Interface mutations in a nanobody designed against a SWIM-type domain-containing protein

Target sequence: MINPWVLLQSEKRLTGEGRRAIIHAYQERGEKAILAAEHGNVKKYIDFWVVVGRRDEYIVEDGFCTCDDFLYRGGECWHSIAVRIARCCSLFEEFDLYYHEKGTGEQQTIYGDEQNV

Starting nanobody sequence: EVQVVESGGGLVQPGGSLRLSCAASGFTFSPNDYLMAWYRQAPGNQHERVAIIYPIDFIRYPDSVKGRFTISRDNAKNTGYLQMNSLKSEDTAVYYCARIRLGRGGGRILIYWGQGTQVTVSS

Predicted starting complex, target first:
């Protein structure tokens, strides 16, 4: 059990072997990532992949995350691992919305949206 | 008050170029807490994100514009840019600059939009 991504890609779901492989490769970051994916904290909008944390939301792109861990250290953070698990295993909630459109009363800019109606 | 203003749009022939500007005022955007993106919308269509620049100058483009469009910014001037080359008729749209505040400290992600600038590519 060396490369968890080969296993997850072939199985398309998060098995016990897949979990152990992720935790072996990433330790605490792997545990956090698995919990986030399984608890519905990975969300896909038309324009963004988003990971919902305790207090913040994080935008994840291939090779990038907006979290402080990635920005400071440049390594693979648990948010990026979570998105990768979620994509391999279909453990994400998908919205036919742009990110700014989530929640009707919460999706507007402070200024510009009022001018467009 | 925070304002975002796009400029630089116009009428061009296919194969032409335009450089759009995105001036922001009324607030200093920390580059670590804000992203900048360009979206476009043609009549009857949803918005399409055509360029984004993240902290540390990490940049992404969709395949529809990759190699033709270039996003950049000048943080000292609080201004962003979109250089659009090799323009096609399908690039005709209103272009919007978005300044996106990351959700920090329990805050939600907020987006500041301008009113847009029209780009028309027609022979």
């Amino acid at each position: 059990m060396i490369n968890p991504w080969v296993l997850l890609q072939s199985e398309k779901r998060l098995t016990g072997e897949g979990r152990r492989a992720i935790i072996h490769a990433y330790q605490e970051r792997g545990e956090k990532a698995i919990l986030a994916a399984e608890h519905g904290n990975v969300k896909k909008y038309i324009d963004f992949w988003v990971v919902v944390g305790r207090r913040d939301e994080y935008i994840v792109e291939d090779g990038f995350c907006t979290c402080d861990d990635f920005l400071y250290r440049g390594g693979e953070c648990w948010h990026s691992i979570a998105v990768r698990i979620a994509r391999c295993c279909s453990l994400f909630e998908e919205f036919d919305l742009y990110y700014h459109e989530k929640g009707t009363g919460e999706q507007q800019t402070i200024y510009g949206d009022e001018q467009n109606v | 008050e925070v304002q975002v203003v796009e400029s630089g749009g116009g009428l061009v022939q296919p194969g032409g170029s335009l450089r759009l500007s995105c001036a922001a005022s009324g607030f200093t955007f920390s580059p670590n807490d804000y992203l900048m993106a360009w979206y476009r919308q043609a009549p009857g269509n949803q918005h399409e994100r055509v360029a984004i620049i993240y902290p540390i100058d990490f940049i992404r483009y969709p395949d529809s514009v990759k190699g033709r469009f270039t996003i950049s910014r000048d943080n000292a001037k609080n201004t962003g840019y979109l250089q659009m080359n090799s323009l096609k008729s399908e690039d005709t749209a209103v272009y919007y600059c978005a300044r996106i505040r990351l959700g920090r400290g329990g805050g939600r992600i907020l987006i500041y939009w301008g009113q847009g600038t029209q780009v028309t590519v027609s022979s």

The target is a SWIM-type domain-containing protein from Methanomicrobiales, possibly one domain of it. At the site, nanobody CDR2 lies against target Phe48, Ile59, Glu61 and Phe64, the framework meets target Asp47, Glu61, Tyr98 and His100, and CDR3 reaches target Asp56, Asp68, Tyr99 and Ile110. Numbering is sequential along each chain and follows no antibody scheme. All structures and effects on binding described here are computed, not measured.

The first step, F58I, is predicted to weaken binding. In CDR2, Phe58 rests on target Gly63 and Phe64. Isoleucine keeps the Phe64 contact but trades Gly63 for Phe70 as the pose shifts, and a CDR3 backbone hydrogen bond to target Asp56 disappears. A flat ring may fit this loop better than a branched chain. The starting design remains the current lead.

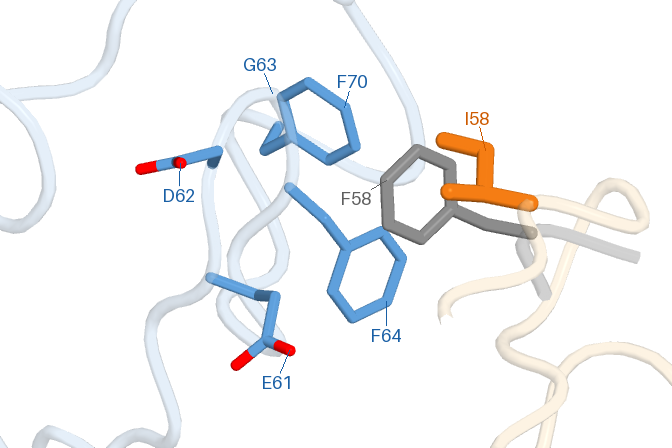
F58I beside target Gly63, Phe64 and Phe70, with the old side chain gray, the new one orange and target residues blue. Dashes in these pictures mark polar contacts in a single prediction; the text counts only contacts that most of the models share.

For Y54R/Y112Q, the predicted effect is strongly negative. Tyr54 in CDR2 contacts target Ile59, Phe64 and Thr66 and hydrogen-bonds to Glu61, while Tyr112 in CDR3 lies against target Ile110. The variant cannot be placed reliably, so lost aromatic packing is only a plausible cause.

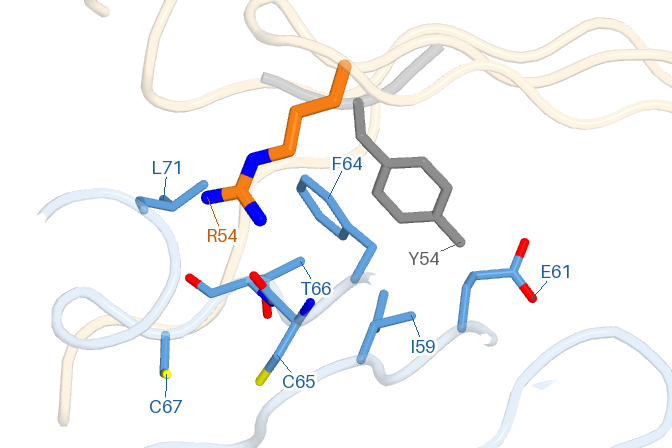
Y54R, superposed on the earlier pose, near target Ile59, Glu61, Phe64 and Thr66.

The P55Y/R104N variant is predicted to bind far more weakly. It replaces a CDR2 proline resting on target Leu71 and a CDR3 arginine that pairs with target Asp68 and hydrogen-bonds to the Thr66 backbone. Tyrosine may be too bulky here, but no dependable pose emerges and the two effects cannot be separated.

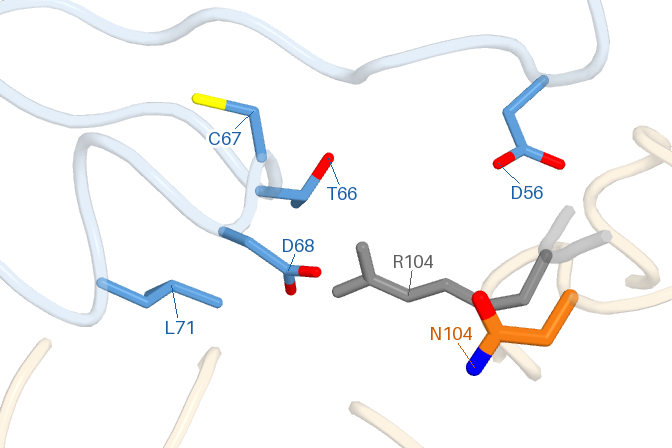
R104N with target Thr66, Asp68 and Leu71.

Y54L/G103K is predicted to weaken binding greatly, leaving the pose uncertain. Leucine lacks the hydroxyl that Tyr54 offers target Glu61, and lysine adds bulk where CDR3 Gly103 grazes target Asp56 and Glu57. Either could be responsible.

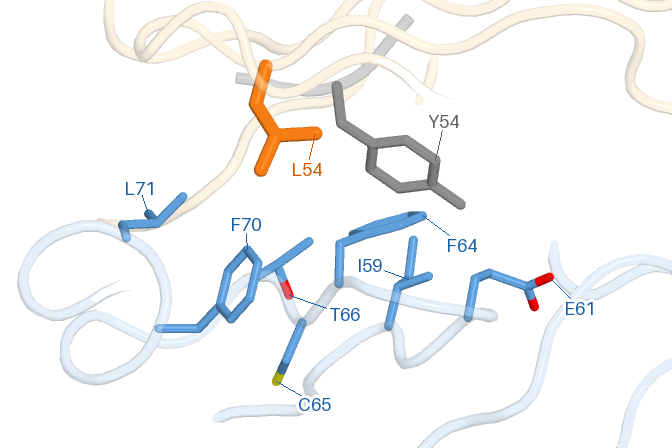
Y54L among target Ile59, Glu61, Phe64 and Thr66.

With I52L/F58Y, the predicted effect is large and negative. These CDR2 positions originally cover target Phe48 and the Gly63–Phe64 loop, respectively. That such conservative mutations leave no reliable pose suggests a close steric fit at one or both.

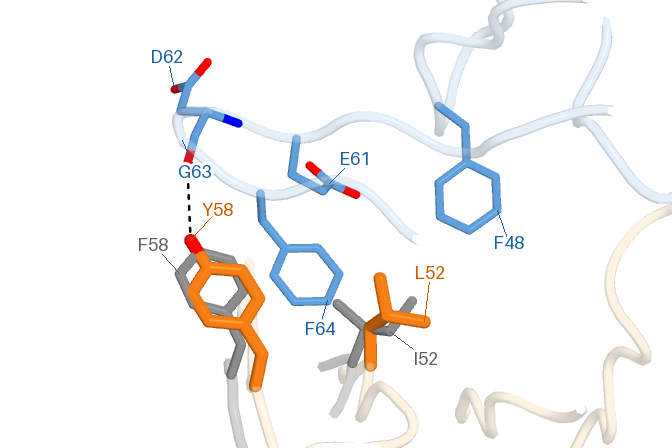
I52L/F58Y near target Phe48, Gly63 and Phe64.

R104L/R108N leaves predicted binding about the same. In a shifted pose, Leu104 gives up the bonds to target Asp68 and Thr66 and only brushes Asp56, while CDR3 position 108 has no consistent partner before or after. The salt bridge may contribute little, as is common for exposed ion pairs.

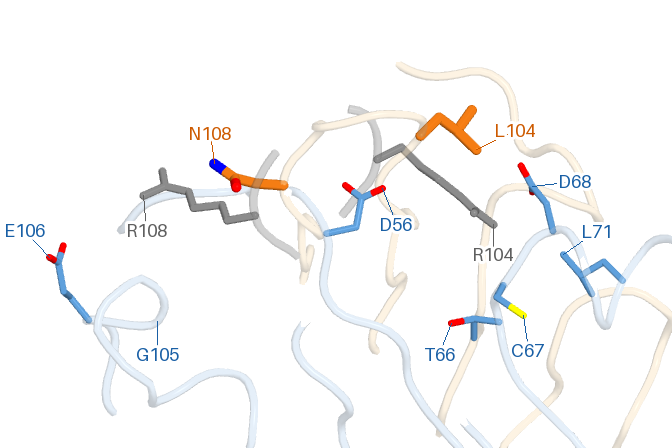
R104L/R108N with target Asp56, Thr66 and Asp68.

The R60Q/Y112R variant is predicted to bind more weakly. CDR2 position 60 loses its marginal contact with target Glu61 and Asp62, position 112 leaves target Ile110, and nanobody Phe58 slips off target Gly63. Lost packing or less positive charge beside the acidic pair could explain this. The starting design is still the current lead.

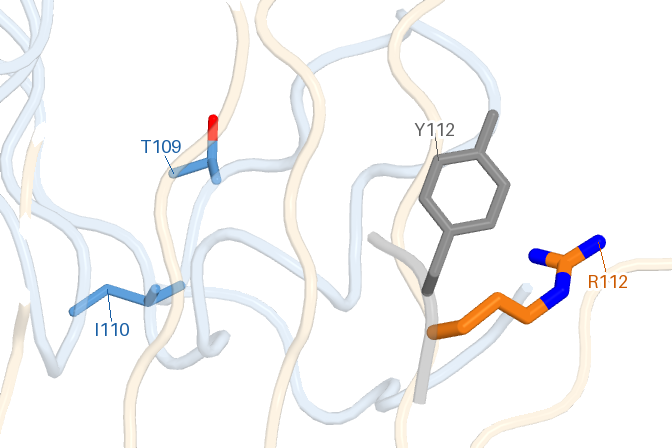
Y112R beside target Thr109 and Ile110.

Y112P is predicted to strengthen binding and gives the new current lead. Proline leaves target Ile110 and scarcely reaches His100, but the pose shifts. Nanobody Ala98 and Ile100 replace Ile111 against target His100, and Ile100 also meets target Tyr99. The benefit seems indirect, perhaps arising because proline constrains the base of CDR3.

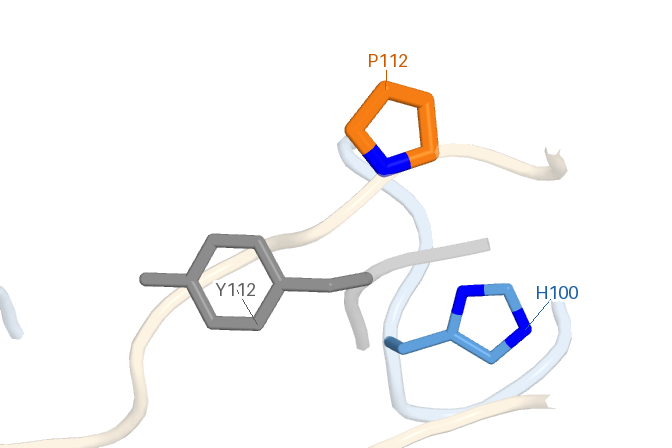
Y112P near target His100, with the earlier nanobody superposed on the new pose.

The predicted effect of R104H is neutral, and Arg104 is retained. Histidine replaces the salt bridge to target Asp68 with a hydrogen bond, and its backbone bonds to target Asp56, apparently an even exchange.

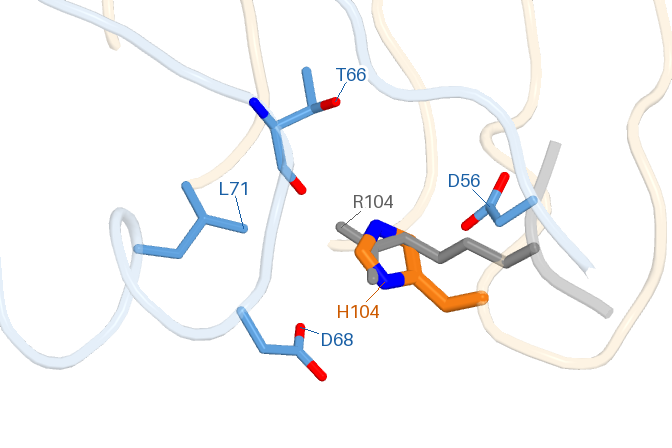
R104H with target Asp56 and Asp68.

With R104S, predicted binding is essentially unchanged. Serine makes a backbone hydrogen bond to target Asp56 but none to Asp68, further suggesting that this position needs neither length nor charge.

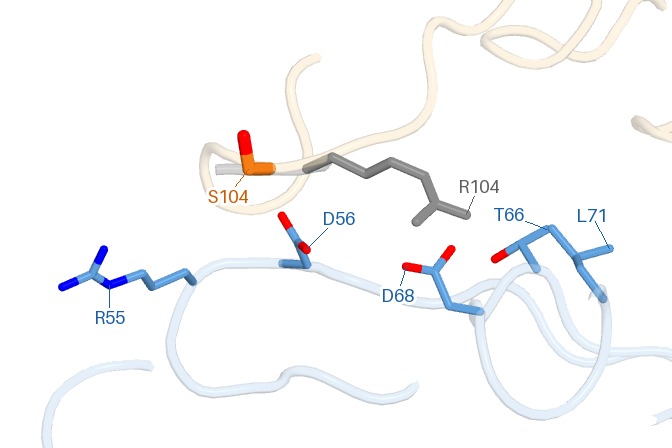
R104S near target Arg55, Asp56 and Asp68.

The R104L/R108H variant is predicted to bind about as tightly as the current lead and is not kept. Leu104 loses the ion pair with target Asp68. In this background, Arg108 engages target Tyr45, Glu57 and Tyr99; histidine keeps the Tyr99 contact and bonds to the Glu57 backbone. Gains and losses elsewhere may cancel.

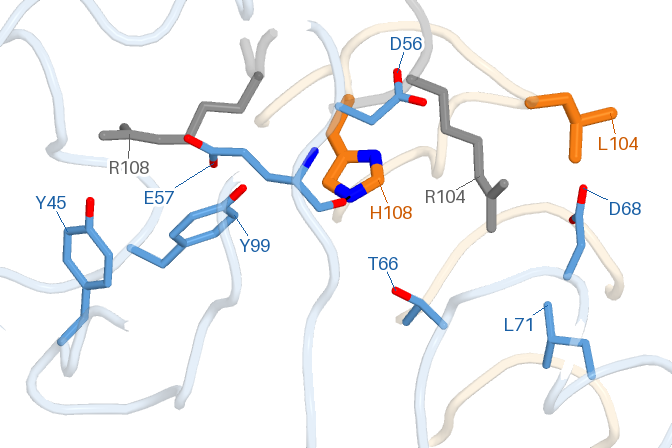
R104L/R108H with target Tyr45, Glu57, Asp68 and Tyr99.

For G107I/L110R, the predicted effect is positive, and both CDR3 mutations are carried forward. Leu110 lay against target His100, Glu101 and Lys102, whereas arginine hydrogen-bonds to the Glu101 backbone and forms a salt bridge with Glu106, plausibly suiting this acidic stretch. Ile107 only skims target Thr104 and Tyr111, although the nearby CDR3 backbone gains bonds to target Arg55 and Tyr99. This step alone cannot apportion the gain.

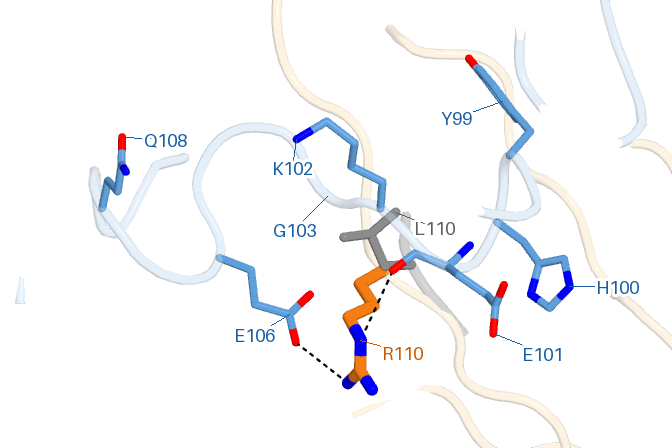
L110R among target His100, Glu101, Lys102 and Glu106.

The reversion P112Y is predicted to weaken binding sharply and is dropped. Tyrosine hardly reaches target Glu114, and the shifted pose loses the contacts of nanobody Ala98 and Ile100 with the target Tyr99–His100 segment. This supports an indirect role for proline in this background.

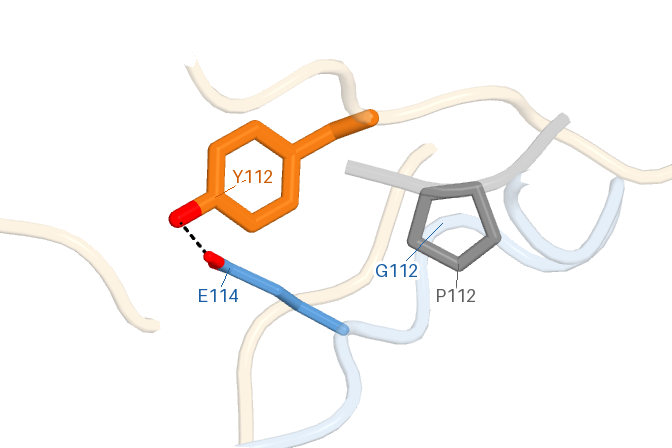
P112Y near target Gly112 and Glu114, with the earlier nanobody superposed on the new pose.

The L102V/R110Y variant is predicted to bind more weakly than the current lead. In CDR3, the shorter Val102 keeps target Thr66 but loses Ile59. Tyr110 lies against target Tyr99, His100 and Lys102 without the Glu106 salt bridge, and backbone bonds to target Arg55 and Tyr99 vanish as the pose moves. The new packing apparently does not compensate.

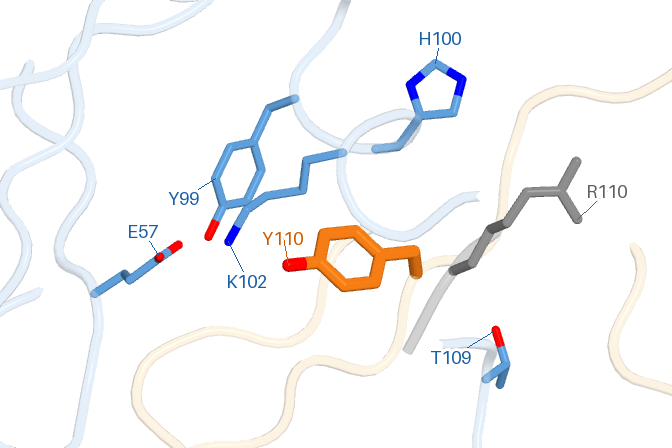
R110Y with target Tyr99, His100 and Lys102, the earlier nobody overlaid on the new pose.

The reversion I107G has a negative predicted effect, so the current lead stands. Neither residue makes much contact with the target, so direct packing does not explain the result. The pose shifts and CDR3 loses hydrogen bonds to target Tyr45, Arg55 and Glu57, suggesting that isoleucine helps hold this loop conformation.

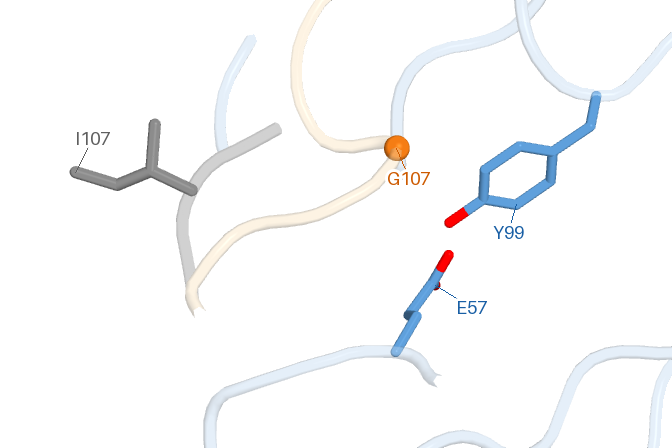
I107G near target Glu57 and Tyr99, the earlier nanobody overlaid on the new pose.

The L35A/I107G/P112Y variant is predicted to bind more tightly and becomes the current lead. In CDR1, Ala35 gives up a marginal contact with target Ile59. In the shifted pose, the Gly107 backbone bonds to target Asp56 and Tyr112 rests on target Glu114. CDR2 gains contacts with target Asp62, Phe64 and Leu71, while nanobody Ala98 and Ile100 lose packing. Each reversion was unfavorable alone, so the smaller Ala35 may permit a different fit, although it was never tested separately.

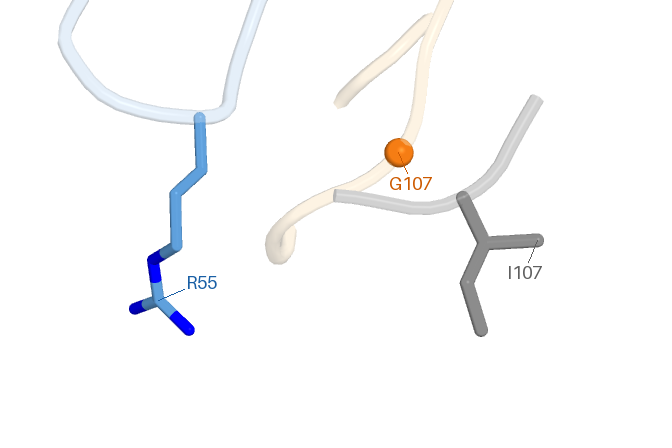
I107G near target Arg55, the earlier nanobody overlaid on the new pose.

This variant is the best of the series. It differs from the start only by L35A/L110R and is predicted to bind far more tightly, with a confidently modelled interface.

Final nanobody sequence: EVQVVESGGGLVQPGGSLRLSCAASGFTFSPNDYAMAWYRQAPGNQHERVAIIYPIDFIRYPDSVKGRFTISRDNAKNTGYLQMNSLKSEDTAVYYCARIRLGRGGGRIRIYWGQGTQVTVSS

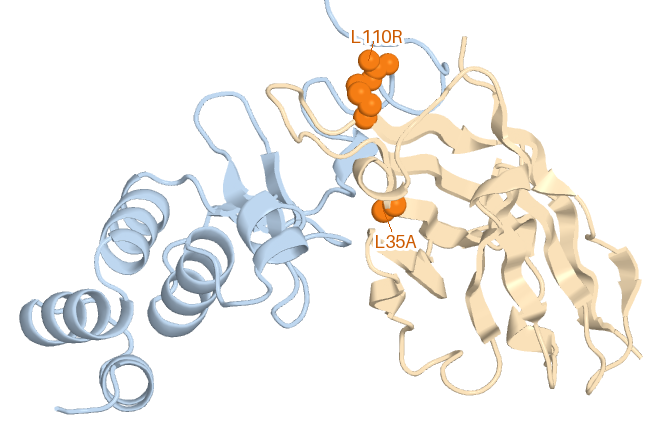
The final complex, with the target pale blue, the nanobody pale orange and the L35A/L110R side chains as orange spheres.

The predictions favor a closely fitting, largely hydrophobic CDR2: Ile52 on target Phe48, Pro55 on target Leu71, Phe58 on target Phe64, and Tyr54 spanning target Ile59, Phe64 and Thr66 while bonding to Glu61. Framework Tyr39, His47, Arg49 and Trp113 contact the target in both the starting and final designs but were never varied. In CDR3, the best model has backbone hydrogen bonds to target Asp56 and Glu57, and Arg110 along the target's acidic tail, now at Asp113 and Glu114. It combines these with a small side chain at nanobody position 35.

Nanobody position 104 tolerates varied side chains, whereas the preferred residues at 107 and 112 depend on the rest of the design. The predictions argue against reshaping CDR2, since every variant that did so fared worse, although only F58I was tested alone. They also caution against assuming that a loop mutation keeps its effect once the pose changes.